# Edits to a nanobody against a Thalassovita oxidoreductase molybdopterin binding domain protein

Target sequence: MWKSLRRLLVTLLVASAAASGTPAMASEDGTYRIRLTGALARGQTGSISVKELEKLGLQEAEAYNPLEHRSEVYTGVLLQDLVTVLGTNAVQSLTTTAIDHYEIHFEKREWNKFRIMLATRVNGDYIGFEEKGPVRIVFPDFDPNQLEYQEMLPKWMWMITKIEFNK

Starting nanobody, numbered sequentially like the target: QVQLQESGGGLVQAGGSLRLSCAASGSISSIYSMTWYRQAPGKQREWVATMRYTGSTNYASSVEGRFTLSRDNAKNTVYLQMNSLKPEDTAVYYCNLRTGIFEYWGQGTQVTVSS

All structures and binding outcomes here are predictions from modelled interfaces, not measurements.

## Trial 1: S33N + R98G

With S33N + R98G, the modelled interface deteriorated sharply, and no reliable pose emerged. Binder S33 had no stable contact, whereas R98 in CDR3 had formed a salt bridge with target D100 and lain against target Y102 and W158. Glycine can do neither, which probably mattered more.

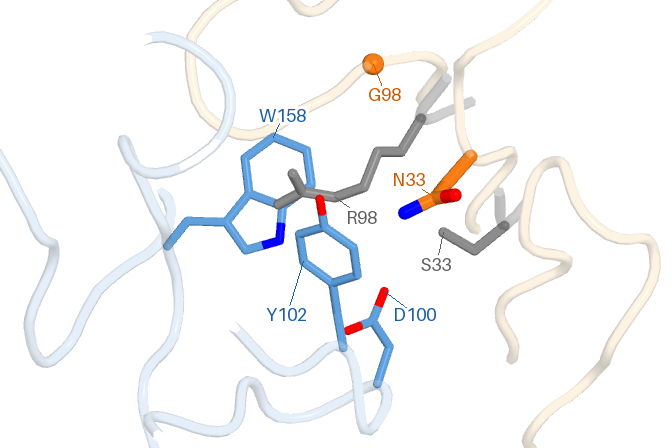
R98G and S33N near target D100, Y102 and W158, with old side chains gray, new ones orange and target residues blue. These views use one predicted model apiece and draw its polar contacts as dashes; the text counts only contacts that most of the models share.

## Trial 2: T50S + R98I

T50S + R98I gave a far poorer predicted binder with no dependable pose. Isoleucine cannot pair with the charge of target D100, and serine shortened the CDR2 side chain that rested on that same aspartate. Either loss could have contributed.

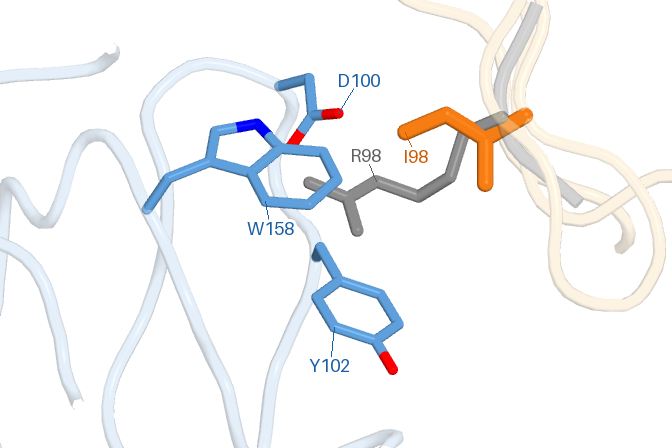
R98I overlaid on the earlier pose, with target D100, Y102 and W158.

## Trial 3: S56G + E103M

Computed binding was essentially unchanged by S56G + E103M, so neither edit was kept. Binder position 56 remained free of stable contacts. In CDR3, M103 gave up the salt bridge to target K132 but still lay against it and target W158. The pose moved, adding a salt bridge from binder R45 to target E130 and contact between binder W105 and target F129, which may have compensated.

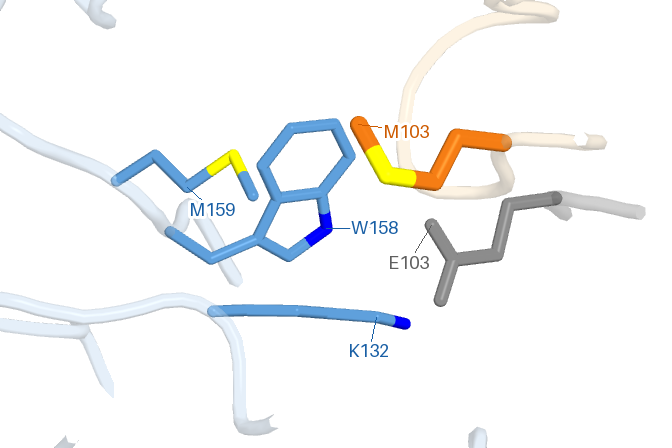
E103M beside target K132, W158 and M159.

## Trial 4: N58T + R98V

Predicted affinity decreased steeply with N58T + R98V, and the binder could not be placed reliably. Binder N58 in CDR2 had touched target H101. Valine at 98 is uncharged and much shorter than arginine, so losing the bridge to target D100 was again a likely cause.

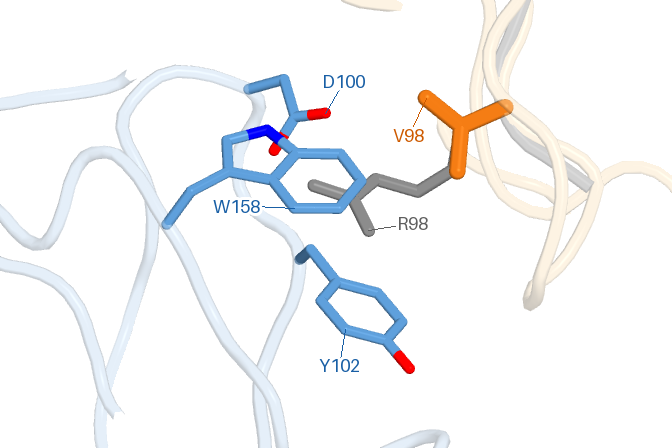
R98V overlaid on the earlier pose, with target D100, Y102 and W158.

## Trial 5: Y32L + I101Y

Y32L + I101Y scored far below the running best and left the pose uncertain. Binder Y32 in CDR1 had rested on target Y102, and I101 in CDR3 on the nonpolar target residues L67, L153 and P154. A tyrosine ring may have been too bulky for that patch.

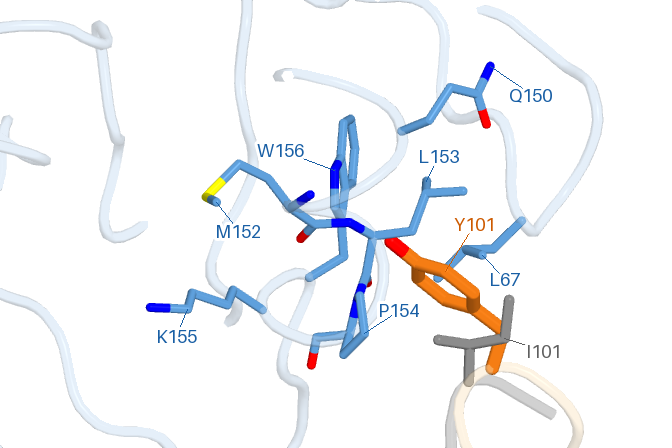
I101Y overlaid on the earlier pose, near target L67, L153, P154 and W156.

## Trial 6: T50I + E103D

Computed binding went down markedly with T50I + E103D, and no convincing pose remained. Isoleucine put a larger, nonpolar group where the binder met charged target D100, a plausible mismatch. Aspartate shortened the partner of target K132 but preserved its charge.

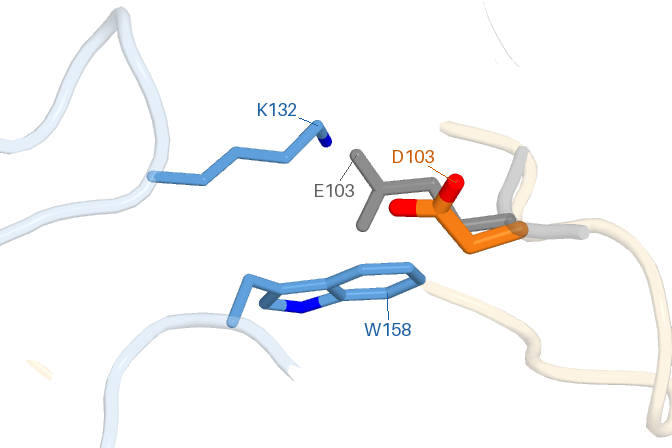
E103D overlaid on the earlier pose, with target K132 and W158.

## Trial 7: Y32G + G100D

Y32G + G100D made a much poorer predicted binder, without a trustworthy pose. The first edit removed the side chain lying against target Y102. The second added bulk and charge at a CDR3 glycine that had only grazed that ring, possibly disturbing the loop.

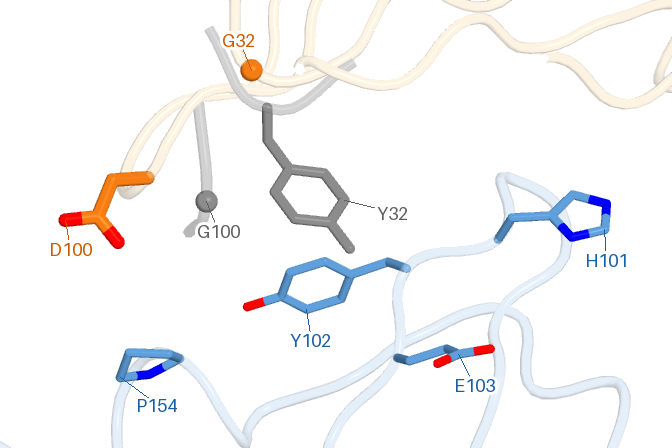
G100D and Y32G overlaid on the earlier pose, with target H101, Y102, E103 and P154.

## Trial 8: R98G + G100K

The modelled interface deteriorated severely under R98G + G100K, leaving no credible pose. A lysine two positions along the binder's loop apparently could not stand in for the arginine that had engaged target D100, Y102 and W158.

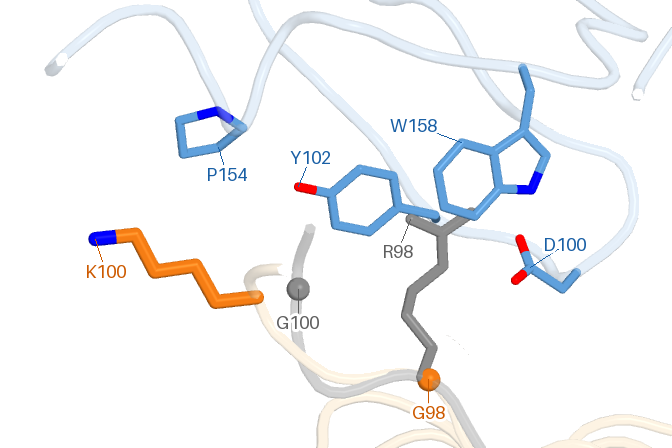
G100K and R98G overlaid on the earlier pose, with target D100, Y102, P154 and W158.

## Trial 9: Y32V + I101M

Y32V + I101M greatly decreased predicted affinity, and the pose was unresolved. Valine offered less reach toward target Y102. Methionine kept binder position 101 nonpolar, but its longer chain may have fitted poorly against target L67, L153 and P154.

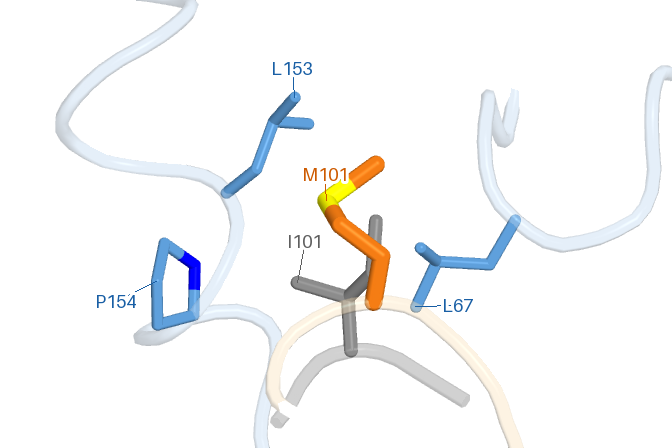
I101M beside target L67, L153 and P154.

## Trial 10: S56T + I101A

With S56T + I101A the modelled interface improved, and this variant became the running best. Binder T56, like the serine, made no lasting contact. Of the isoleucine's three partners, A101 clearly retained target L67, and in the shifted pose binder F102 also reached L67. The smaller side chain may have let CDR3 settle differently, although it was not tested alone.

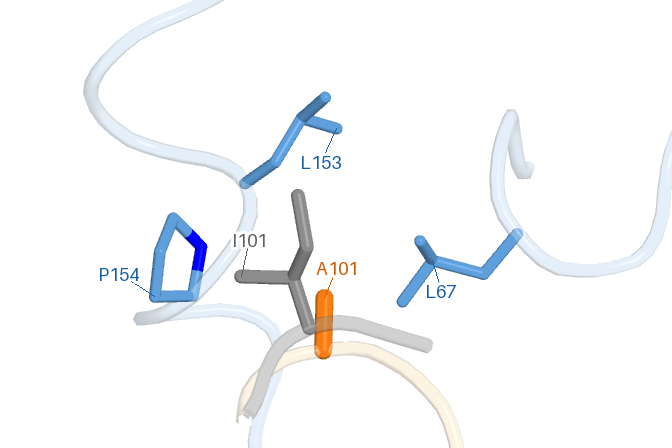
I101A beside target L67, L153 and P154.

## Trial 11: N58T + F102R

N58T + F102R scored well below the new running best, with no reliable placement. Arginine replaced the binder's aromatic contact on target L67 with a charged group, probably a poor match for leucine. Threonine also altered the residue touching target H101.

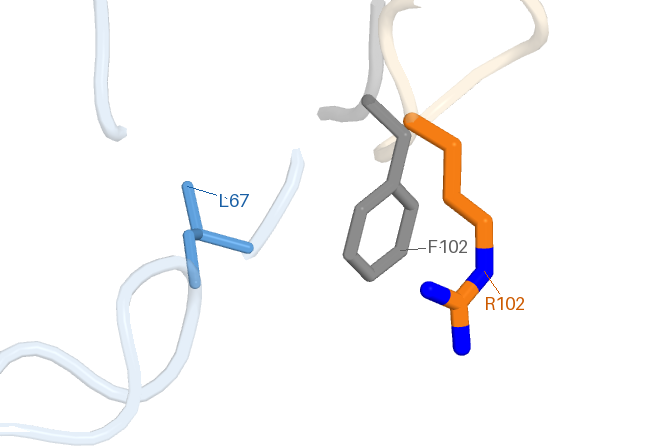
F102R overlaid on the earlier pose, with target L67.

## Trial 12: R98K + G100F

Computed binding fell a long way with R98K + G100F, and the pose became uncertain. Lysine kept the charge facing target D100 but lacks arginine's flat guanidinium group, which suits aromatic neighbours such as target Y102 and W158. Phenylalanine at binder position 100 may also have crowded those rings.

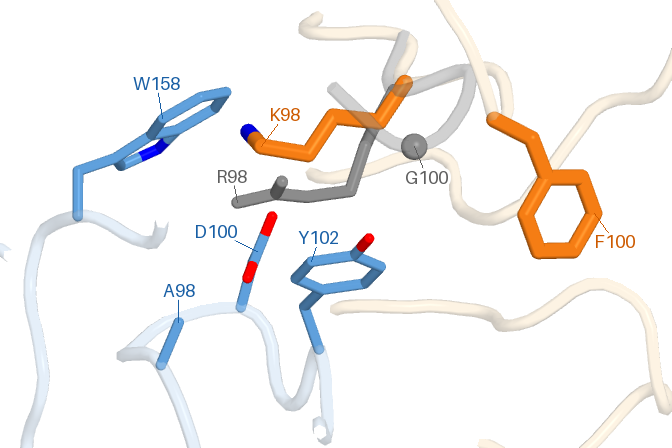
G100F and R98K overlaid on the earlier pose, with target A98, D100, Y102 and W158.

## Trial 13: E103Y + Y104P

E103Y + Y104P was a far poorer predicted binder and yielded no dependable pose. Tyrosine removed the salt bridge to target K132, but methionine had done so without a net cost. The ring's bulk, or a backbone constraint from proline at the previously noncontacting binder position 104, seemed more likely explanations.

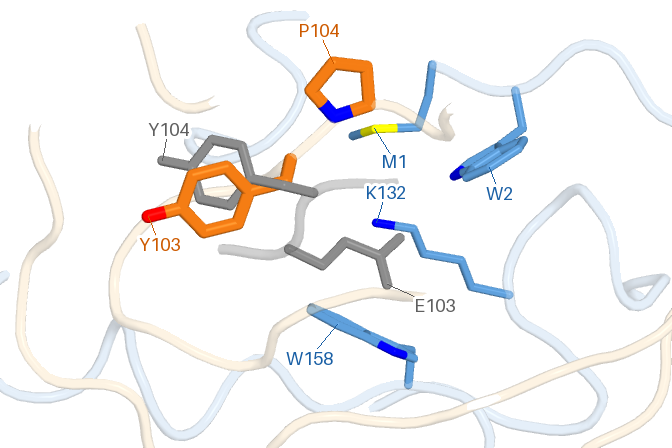
E103Y and Y104P overlaid on the earlier pose, with target M1, W2, K132 and W158.

## Trial 14: R52K + Y53H

Predicted affinity increased with R52K + Y53H, and both edits were carried forward. Binder R52 in CDR2 had only brushed target H101 and E103. After a shift in pose, K52 lay against H101 and hydrogen-bonded to its backbone. Binder position 53 had no stable contact before or after, suggesting that the lysine supplied the gain.

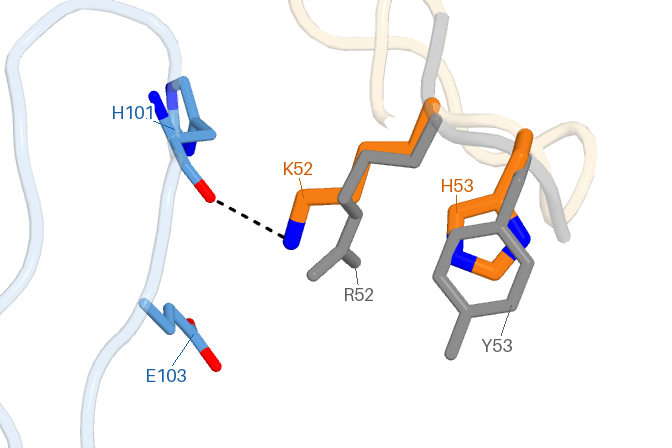
R52K and Y53H near target H101 and E103.

## Trial 15: K52R + A101I

The two reversions K52R + A101I scored below the running best. Binder R52 lost the hydrogen bond to target H101. I101 added target P154 to the alanine's contacts in this pose, L67 and L153, but binder F102 lost its contact with L67. Either loss could explain the decline.

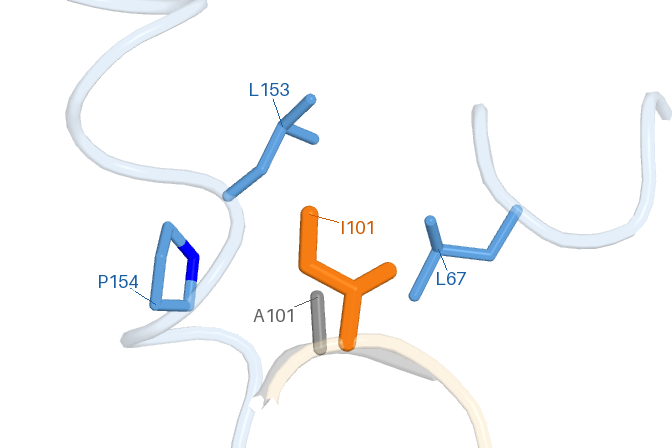
A101I beside target L67, L153 and P154.

## Trial 16: Y32E + E103D

Computed binding went up with Y32E + E103D, making this the running best. Binder E32 still rested on target Y102, and D103 kept both the salt bridge to target K132 and the contact with target W158. As the pose shifted, binder A101 formed a backbone hydrogen bond to W158 and binder W105 met target F129. The shorter acid may have drawn CDR3 closer. Its different fate in trial 6 could reflect T50I or the edits adopted since.

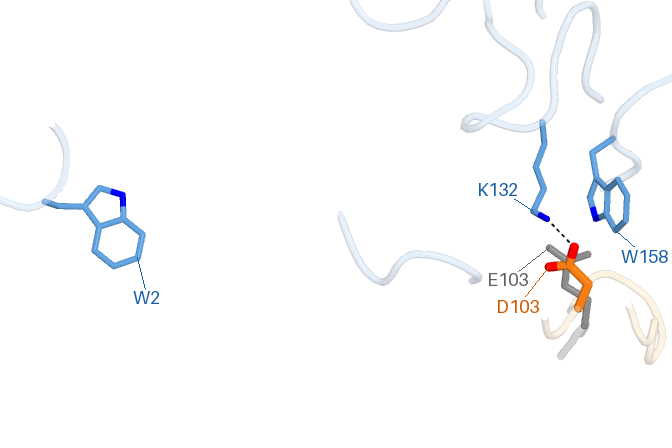
E103D beside target W2, K132 and W158.

## Trial 17: R98V + D103N

The modelled interface deteriorated drastically with R98V + D103N, and no reliable pose was found. The edits removed the binder's salt bridges to target D100 and K132 together. Given the tolerance of M103 earlier, the arginine was probably the greater loss.

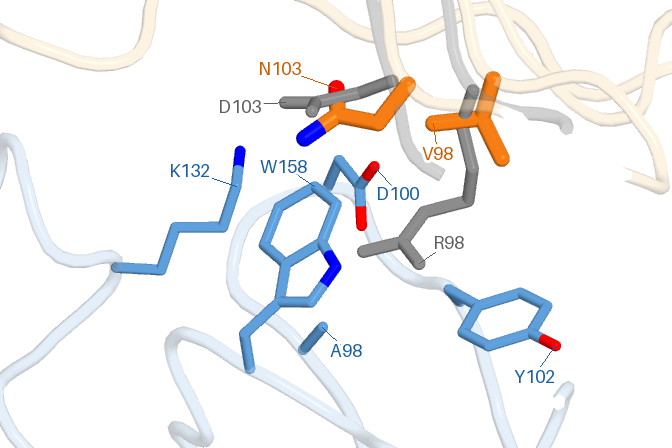
D103N and R98V overlaid on the earlier pose, with target A98, D100, Y102, K132 and W158.

## Trial 18: S33Q + A101I

S33Q + A101I decreased predicted affinity. Binder S33 had scarcely reached target D100, whereas Q33 hydrogen-bonded to its side chain and backbone and touched target Y102. In the shifted pose, binder T50 also bonded to the D100 backbone. However, I101 lay against target L67 and P154, giving up the alanine's contact with target W156 and its backbone hydrogen bond to W158. Those losses may have outweighed the new bonds.

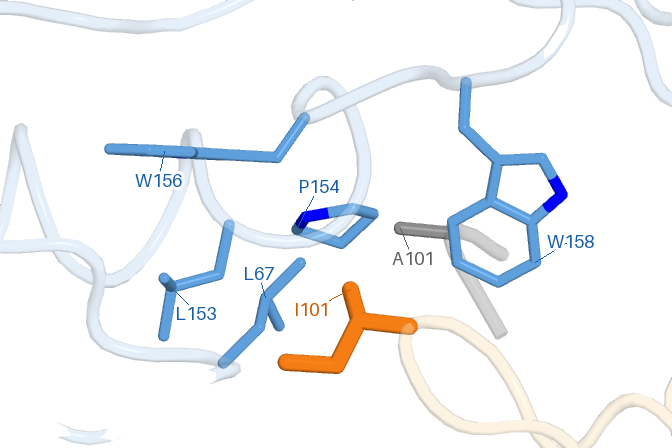
A101I beside target L67, L153, P154, W156 and W158.

## The resulting design

The overall best came from trial 16 and carried Y32E + R52K + Y53H + S56T + I101A + E103D. It was a far better predicted binder than the start, with a confidently modelled interface.

Final sequence: QVQLQESGGGLVQAGGSLRLSCAASGSISSIESMTWYRQAPGKQREWVATMKHTGTTNYASSVEGRFTLSRDNAKNTVYLQMNSLKPEDTAVYYCNLRTGAFDYWGQGTQVTVSS

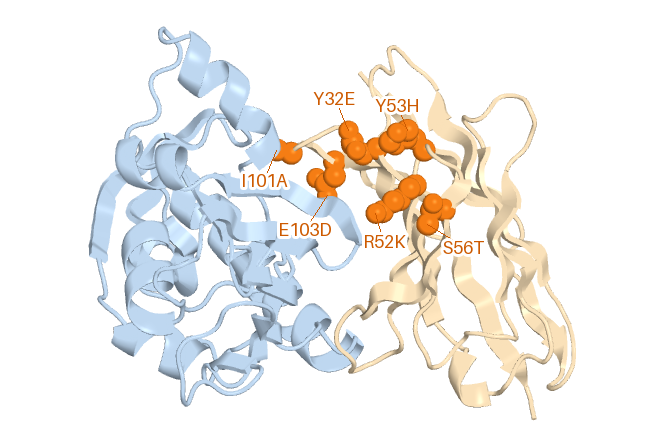
The final complex, with the target pale blue, the binder pale orange and side chains differing from the start as orange spheres.

## What the predictions favor

The predictions most consistently favored arginine at binder position 98, paired with target D100 and lying against target Y102 and W158. Every replacement, even lysine, accompanied a large decline, though always alongside a second edit.

Elsewhere in CDR3, they favored a small residue at 101, near target L67, W156 and W158, and phenylalanine at 102 against L67. An acid at 103 suited target K132, with aspartate in the best design, although methionine was tolerated.

In CDR2, they favored lysine at 52, bonded to the backbone of target H101, with T50 and N58 left in place against target D100 and H101. In CDR1, glutamate or tyrosine at 32 covered target Y102. Binder framework residues Y37, R45 and W105 met target F129, and W47 met target I99 and H101, but none was varied.

On the evidence of these paired edits, the changes to avoid were replacing binder R98 or G100, adding bulk at 101, putting a charge at 102 or proline at 104, and using glycine or an aliphatic residue at 32.